# Designing a nanobody against methylenetetrahydrofolate reductase

The target is methylenetetrahydrofolate reductase from Enterobacterales: MNGISFEINAVSENNNGVELLKSLVEFTETLNPLFYTVNTEIGMMPQAATFDTCMVLKQYTGKKIIPHIAINNKDECELDCILSRYINAGISSLFLIRGDKHIPGAEKSFNYAIDLIRYCRENFREAEIRAAIYPDFHKETVSPAEERYWIKEKAGFGIREFICQFCLNSDAISHLKQTGGHDIRIVPSLFPLVNFSFIEKFTKANGIGYPSWIRKTISDPSLVSVTDEGIALTRFFIRSALSESGRLHLFTLNNPDLLKKIFSETV

The starting nanobody, numbered sequentially rather than by an antibody scheme: QLQLVESGGGLVQAGGSLRLSCTASGSTFKMGWFRQGPGKEREFVAYIDWLSGSTYYADSVKGRFTISRDNAKNTLYLQMNSLKSEDTAVYYCAANTDYFGASFDVWGKGTRVTVSS

The two are predicted to dock like this:
């Protein structure tokens, strides 16, 4: 299945976490993914969980493994150390994000993802960099013109691939593809659509469009467990993204059994 | 916007148990517990990824504390067993609303836990 990449949540390095990753990758490798991403560590947690997860994954796949690296409240020295550690371990493809301004910490030299991208491009020139993009606007973005501005600025540093925030509106994604010029790729992303209550609340909280036809399709929008309807809806958006973009970045939720359900049947 | 309301704090004897709850007014990608002891900095306790159910614990609480969720009630729980005097703290619920990030950007007001010896 060409065109799919997977996001893996960082795990504890204990035997249960390692066995989970092994089971997950054994299945996802049958789908021939383009690469794996590993989400960043949360907040004030030890930074090692994402790195350790990457090292474990390298044992089970030859595919690229792309850590998320967030600024949050880190200063330049901390970020340089993190970047150096990945490069020295043979991880040279990176997903750079700003993170959250509200984390308490030292006064920061980096305020936006573009600052980290610039630093990495200047000091780690061989690194391949991916960045985030927001089809329904980042909650801090004032206008469509401002989001297009940031796309162009990041592309100016050689970024060629952007991973979209969750978006259920294909027209918004198509508009962004037209914006960035001809040398960039906009990759839609999706998490399995198996918790309808979560989807509705999450889209509302983040200002993400929630198409009315989805509500008409769902027999019980209060359901919070895996259902046949959720699996079917997930398959629909997977096929749609691959048909329209040739690409999809799929959150695994670290749940191989759920992925087997999603990919085990054609309708 | 998103609000987090903790409950379940109180006074408990060493070796005892307590269950904390946190109800969210909206959906989040990750939720977790942090704590701040007397004269100490706020420290991580546990988090759960709301969709996947993946959990992570601080070393100091592994095997004693269990984080869990009720998706229908949009509620996060922390079951605290074998409590020690060192667990005395204000416990904060926190949530991550950034799709790609790992930061906690929404915080509750906290609930006090006192473990007496």
């Amino acid at each position: 299945m060409n065109g799919i990449s997977f996001e893996i949540n960082a795990v504890s390095e204990n035997n249960n976490g390692v066995e989970l990753l092994k089971s997950l990758v054994e299945f996802t490798e049958t789908l021939n993914p383009l690469f794996y991403t590993v989400n960043t560590e949360i907040g004030m947690m030890p930074q090692a969980a994402t790195f350790d997860t990457c090292m474990v994954l390298k044992q089970y796949t030859g595919k690229k493994i792309i850590p998320h690296i967030a600024i949050n409240n880190k200063d330049e020295c901390e970020l340089d150390c993190i970047l150096s550690r990945y490069i020295n371990a043979g991880i040279s493809s990176l997903f750079l994000i700003r993170g959250d301004k509200h984390i308490p910490g030292a006064e920061k030299s980096f305020n936006y993802a573009i600052d980290l991208i610039r630093y990495c491009r200047e000091n780690f020139r061989e690194a391949e960099i991916r960045a985030a993009i927001y089809p329904d606007f980042h909650k801090e973005t004032v206008s469509p013109a401002e989001e297009r501005y940031w796309i162009k600025e990041k592309a100016g540093f050689g970024i060629r691939e952007f991973i979209c925030q969750f978006c259920l509106n294909s027209d918004a994604i198509s508009h962004l593809k037209q914006t960035g010029g001809h040398d960039i790729r906009i990759v839609p992303s999706l998490f399995p659509l198996v918790n309808f209550s979560f989807i509705e609340k999450f889209t509302k909280a983040n200002g993400i469009g929630y198409p009315s036809w989805i509500r008409k399709t769902i027999s019980d929008p209060s359901l919070v467990s895996v259902t046949d309807e959720g699996i079917a809806l997930t398959r629909f958006f997977i096929r749609s993204a691959l048909s329209e973009s040739g690409r999809l970045h799929l959150f695994t939720l670290n749940n191989p059994d759920l992925l087997k359900k999603i990919f085990s049947e054609t309708v | 916007q998103l609000q987090l309301v903790e409950s379940g704090g109180g006074l408990v004897q060493a070796g005892g148990s307590l269950r904390l709850s946190c109800t969210a007014s909206g959906s989040t990608f990750k939720m977790g517990w942090f704590r701040q002891g007397p004269g100490k900095e706020r420290e991580f306790v546990a988090y759960i990824d709301w969709l996947s159910g993946s959990t992570y614990y601080a070393d100091s609480v592994k095997g004693r504390f269990t984080i869990s969720r009720d998706n229908a009630k949009n509620t996060l729980y922390l079951q605290m067993n074998s409590l020690k005097s060192e667990d005395t703290a204000v416990y904060y619920c926190a949530a991550n609303t950034d799709y790609f990030g790992a930061s906690f950007d929404v915080w509750g007001k906290g609930t006090r836990v006192t473990v007496s010896s």

All structures and binding changes here are computed from predicted interfaces, not measured.

## Binder position 52 and the CDR3 loop

Problem: The starting design is our reference, and its Ser52 rests against target Leu253. Does Ser52→Val damage binding?

Solution: It does; predicted binding suffers. The variant has no reliable pose, so contacts cannot tell us why.

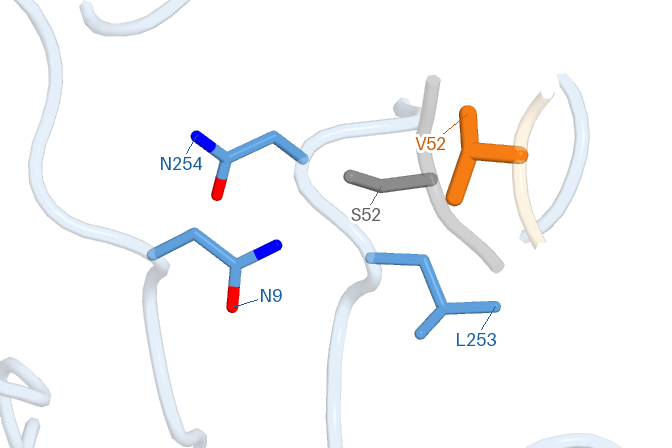
Ser52→Val near target Asn9, Leu253 and Asn254, with the old side chain gray, the new one orange and target residues blue. In every panel, a dashed line is a polar contact in that particular model; only those that persist from model to model count as bonds in the text.

Problem: Binder Phe100 sits among target Phe95, Ala132, Tyr134, Ile163, Cys164 and Gln165, its backbone hydrogen-bonded to His68. The Phe100→Ala design and the reference bind about equally: true or false?

Solution: False; it is predicted to bind worse, and its placement is uncertain. Removing the ring probably leaves a largely hydrophobic pocket empty.

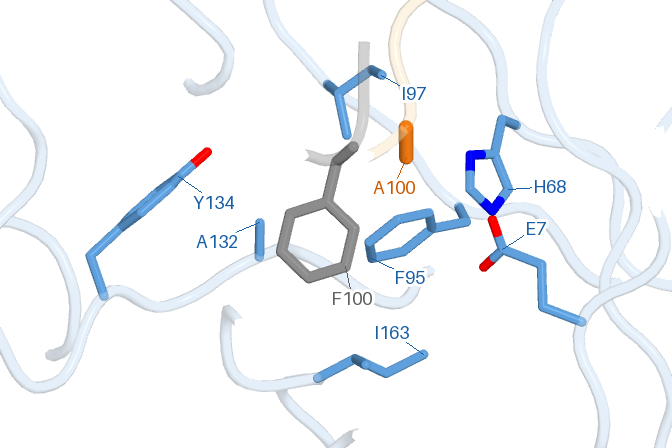
Phe100→Ala laid onto the reference pose, among target His68, Phe95, Ala132, Tyr134 and Ile163.

Problem: Binder Phe104 leans on target Ile42. Does Phe104→Ile make the nanobody stick better?

Solution: Yes, predicted binding improves, and this design becomes the reference. Ile104 keeps that contact and adds a backbone hydrogen bond to target Asp100. Binder Lys30 now bonds to the backbone of target Thr40, while binder Tyr47 and Asn96 meet target Glu41 and Ile42, respectively. The smaller hydrophobic side chain may let this target loop settle closer.

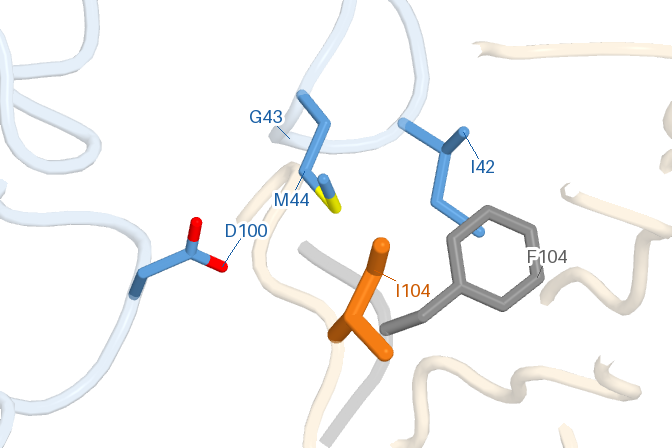
Phe104→Ile beside target Ile42, Gly43, Met44 and Asp100.

Problem: Binder Phe100 now touches target Phe95, Ala132, Ile163, Cys164, Gln165 and Phe251. After Phe100→Trp, how well does the nanobody bind?

Solution: About as well as before, by prediction, so Phe100 stays. Tryptophan keeps those neighbors, reaches target His68 and hydrogen-bonds to Glu7. Elsewhere, binder Asp49 bonds to target Asn9, but binder Tyr99 loses target Phe166. The added contacts may only repay the cost of fitting a larger ring.

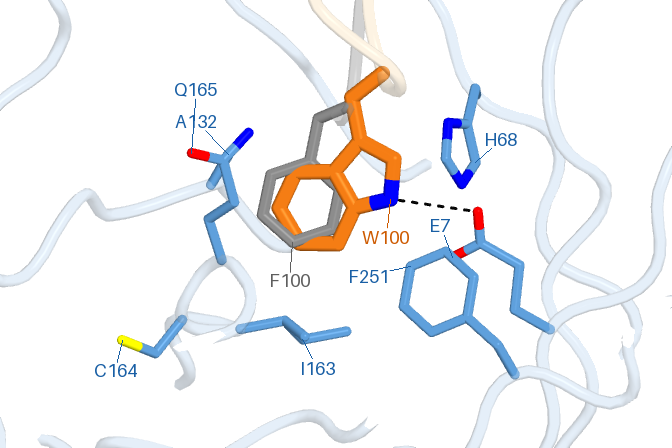
Phe100→Trp among target Glu7, His68, Ile163, Gln165 and Phe251.

Problem: Binder Ser103 lies against target Gly99 and Asp100. What would you expect Ser103→Asp to do to binding, if anything?

Solution: Weaken it, the prediction says, so serine stays. The pose shifts, Asp103 only grazes target Gly43, and binder residues 99 and 100 lose some of their packing. Repulsion from target Asp100 is a plausible cause.

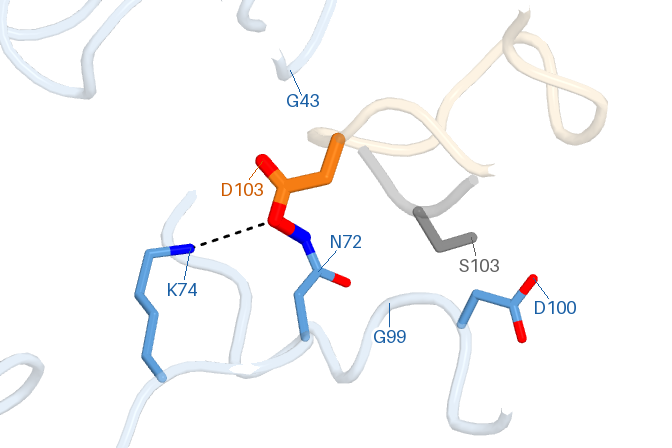
Ser103→Asp near target Gly43, Asn72, Gly99 and Asp100.

## The pockets around target Phe251

Problem: Binder Tyr99 nestles among target Gln165, Phe166, Phe191, Phe202 and Phe251. What's the verdict on Tyr99→Leu?

Solution: Indifferent: no real change in predicted binding, and the reference stands. Leucine touches the same residues, while the binder's Thr97 backbone and Asp98 gain hydrogen bonds to target Asn206 and Gln165, respectively. An aromatic ring seems dispensable here.

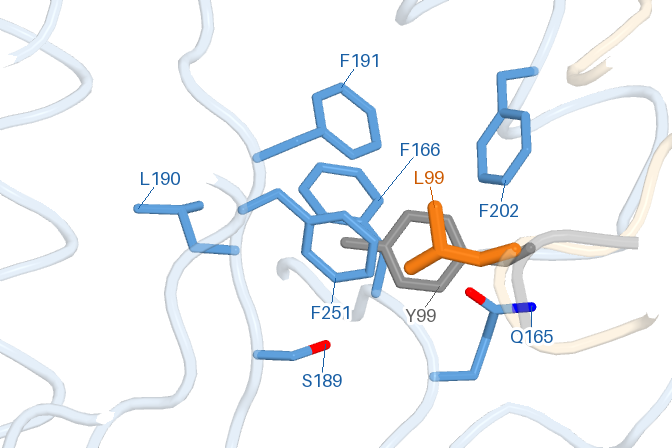
Tyr99→Leu among target Gln165, Phe166, Phe191, Phe202 and Phe251.

Problem: Binder Phe29 contacts target Phe198 and Phe202. Does Phe29→Trp damage binding?

Solution: It doesn't; predicted binding improves, giving us a new reference. Trp29 keeps both partners and also reaches target Phe191 and Phe251, which binder Phe100 gives up. The broader indole ring probably covers this aromatic cluster more fully.

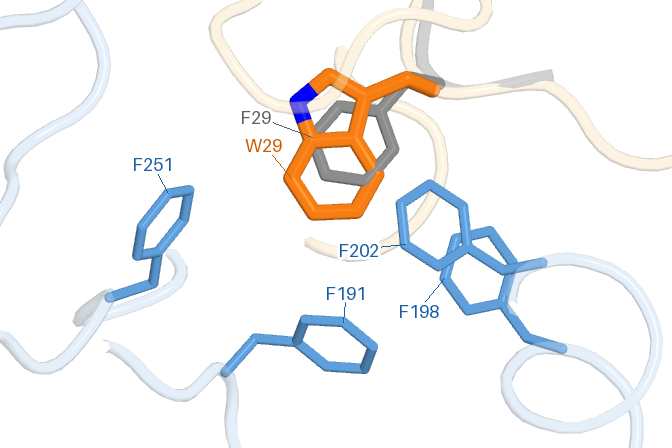
Phe29→Trp against target Phe191, Phe198, Phe202 and Phe251.

Problem: With Trp29 in place, binder Phe100 touches target Phe95, Ala132, Tyr134, Ile163, Cys164 and Gln165. The Phe100→Trp design and this reference bind about equally: true or false?

Solution: False; this time predicted binding is worse, and we keep phenylalanine. Trp100 again bonds to target Glu7, but binder Ile104 loses its bond to target Asp100, and binder Tyr99 trades its bond to target Ser189 for one to the Phe166 backbone. Trp100 reaches target Phe251, as Trp29 does, so two tryptophans may crowd the site. A mutation's effect can depend on its background.

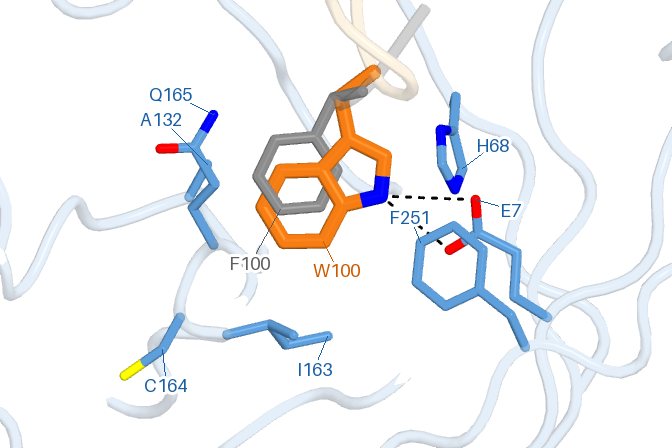
Phe100→Trp with target Glu7, His68, Ala132, Cys164 and Phe251.

## The target's N-terminal loops and Leu253

Problem: Binder Ser52 now hydrogen-bonds to target Asn9 as well as touching Leu253. In your view, does Ser52→Asn make the nanobody stick better?

Solution: No, predicted binding is far worse, and the mutation is dropped. Asn52 bonds to the backbone of target Leu253 but gives up both original interactions. The longer amide probably cannot fit where the hydroxyl sits.

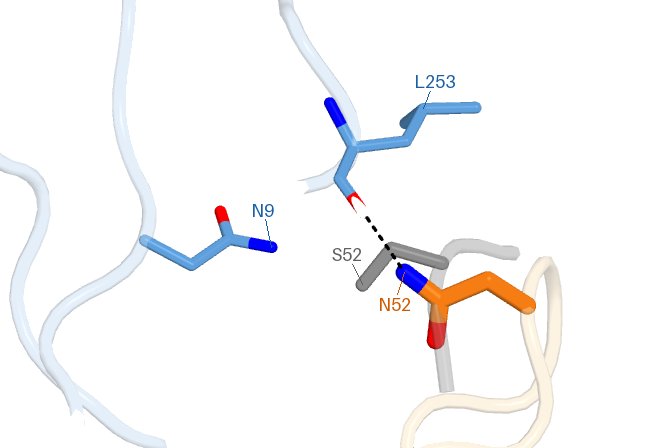
Ser52→Asn beside target Asn9 and Leu253.

Problem: Binder Lys30 hydrogen-bonds to the backbone of target Thr40 and lies along Ile42. After Lys30→Trp, how well does the design bind?

Solution: Far less well, by prediction, so lysine stays. The nanobody adopts a different pose, with Trp30 against target Gly43. A rigid ring apparently cannot replace a flexible chain that packs along its length and donates a hydrogen bond at its tip.

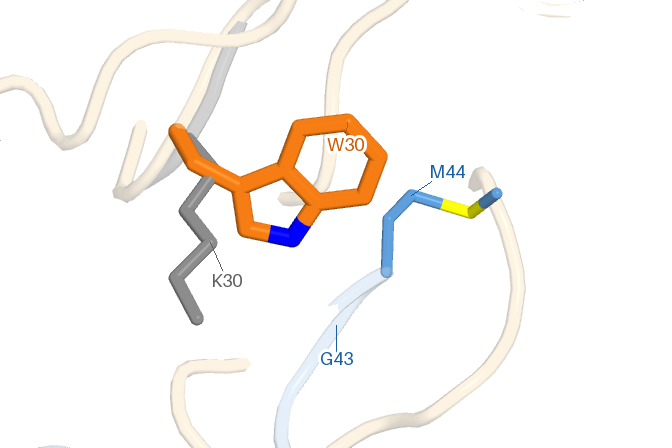
Lys30→Trp near target Gly43 and Met44, with the reference laid onto the new pose.

Problem: Return to binder Ser52 and its target partners, Asn9 and Leu253. What would you expect Ser52→Thr to do to binding?

Solution: Weaken it greatly, according to the prediction; the reference holds. Thr52 still touches Leu253 but loses the Asn9 bond despite having a hydroxyl. Target Asp100 also loses its bond to binder Ile104 and lies near the like-charged binder Asp105. Even one extra methyl group seems too much.

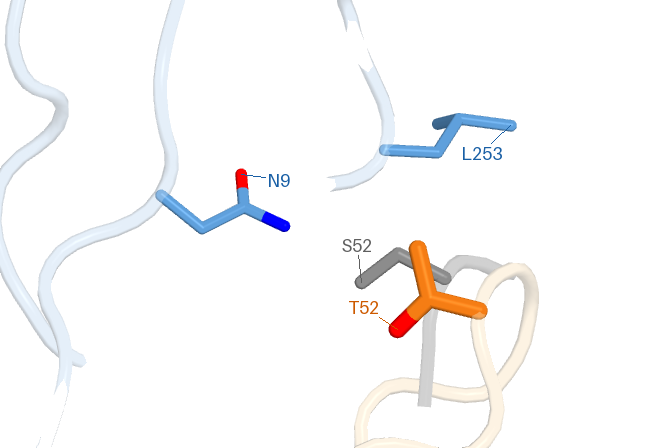
Ser52→Thr beside target Asn9 and Leu253.

Problem: Binder Tyr56 spreads over target Val11, Ser12, Met45 and Ala49. What's the verdict on Tyr56→Asp?

Solution: Unfavorable: weaker predicted binding, so tyrosine stays. Asp56 finds no lasting partner, and the pose shifts, separating binder Phe44 from target Met45 and breaking binder Ser52's bond to target Asn9. A short, charged side chain is probably a poor cover for this mostly nonpolar patch.

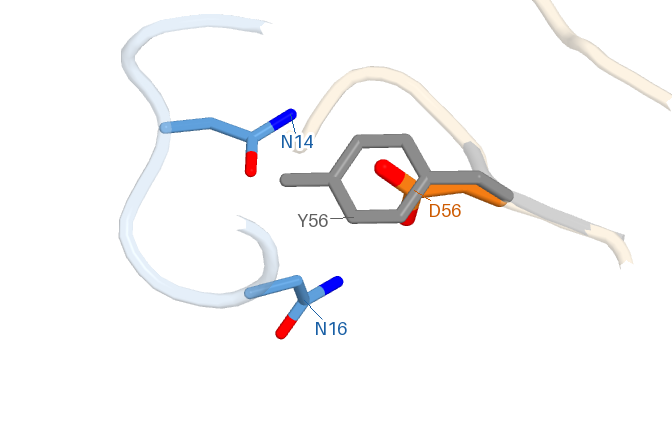
Tyr56→Asp near target Asn14 and Asn16, with the reference laid onto the new pose.

Problem: In the reference, binder Ser52 still bonds to target Asn9 and touches Leu253. Does Ser52→Asp damage binding?

Solution: It does; predicted binding suffers badly, and serine remains. Asp52 bonds instead to target Asn255 in a shifted pose, and binder Ala102 and Ile104 lose backbone bonds to target Gly43 and Asp100. Valine, asparagine, threonine and aspartate are all larger than serine, which suggests that space is the shared problem.

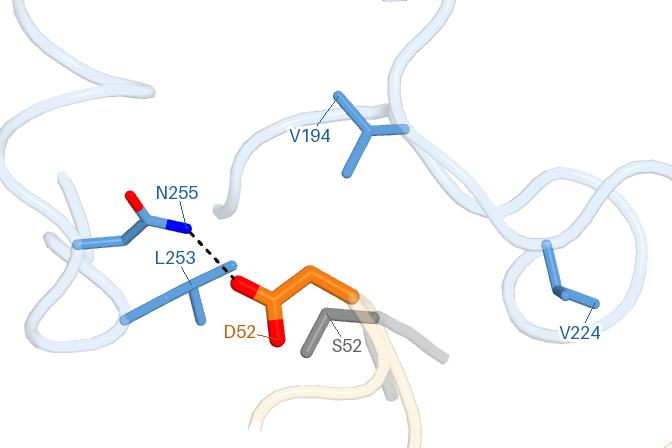
Ser52→Asp near target Val194, Val224, Leu253 and Asn255, with the reference laid onto the new pose.

## The first half of the binder's CDR3

Problem: Binder Tyr99 touches target Gln165, Phe166, Phe191, Phe202 and Phe251 and hydrogen-bonds to Ser189. The Tyr99→Gln design and the reference bind about equally: true or false?

Solution: False; it is predicted to bind better and becomes the reference. Gln99 gives up target Phe191 and Phe202, keeps the other contacts and adds a hydrogen bond to the Phe166 backbone. Binder Asp98 now bonds to target Tyr134, which binder Phe100 leaves, and binder Asn71 meets target Val224. With binder Trp29 covering the aromatic cluster, a slimmer polar side chain may serve better than a ring.

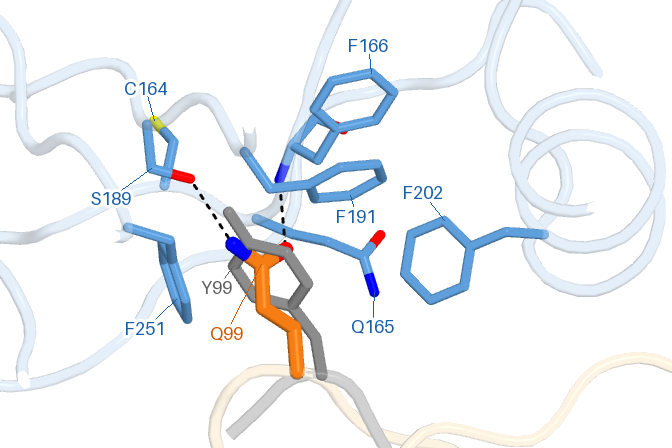
Tyr99→Gln among target Gln165, Phe166, Ser189 and Phe251.

Problem: Binder Asn96 rests on target Ile42. Does Asn96→Ser make the nanobody stick better?

Solution: No, predicted binding stays roughly where it is, and we keep asparagine. Ser96 still touches target Ile42, now joined by binder Phe34, while binder Asn71 loses target Val224. The amide appears to add little that serine cannot supply.

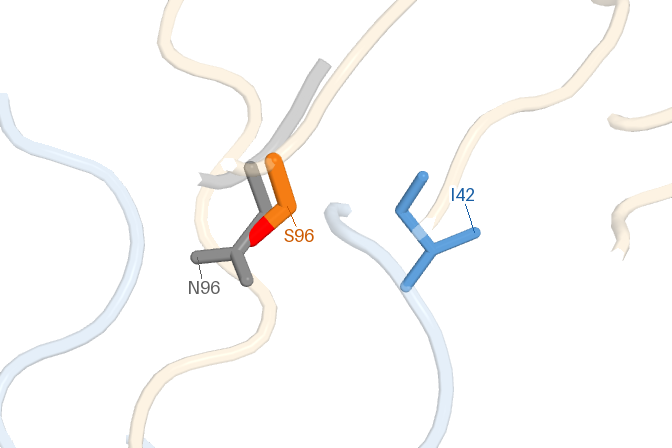
Asn96→Ser beside target Ile42.

## The whole interface

The best design carries Phe29→Trp/Tyr99→Gln/Phe104→Ile. Its interface is modelled with confidence, and it is predicted to bind far better than the starting nanobody.

Its sequence: QLQLVESGGGLVQAGGSLRLSCTASGSTWKMGWFRQGPGKEREFVAYIDWLSGSTYYADSVKGRFTISRDNAKNTLYLQMNSLKSEDTAVYYCAANTDQFGASIDVWGKGTRVTVSS

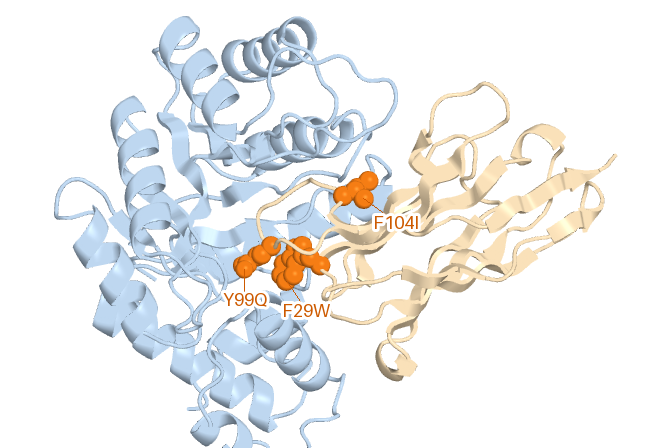
The final complex, with the target pale blue, the binder pale orange and the side chains of Phe29→Trp/Tyr99→Gln/Phe104→Ile as orange spheres.

What does this target want from a binder? The predictions favor rings matched to their sites: Trp29 across the target's phenylalanine cluster, Phe100 in the pocket by target Phe95 and Ile163, and Tyr56 over target Met45 and Ala49. At binder position 104, they prefer isoleucine to a ring.

They also favor well-placed hydrogen bonds, from binder Gln99 to target Ser189 and the Phe166 backbone, from binder Lys30 to the target's Thr40 backbone, and from the binder's small Ser52 to target Asn9. Binder position 96 accepts either asparagine or serine.

On the binder, the predictions argue against enlarging Ser52, putting tryptophan at 30, placing aspartate at 56 or 103, cutting Phe100 back to alanine, or pairing Trp100 with Trp29.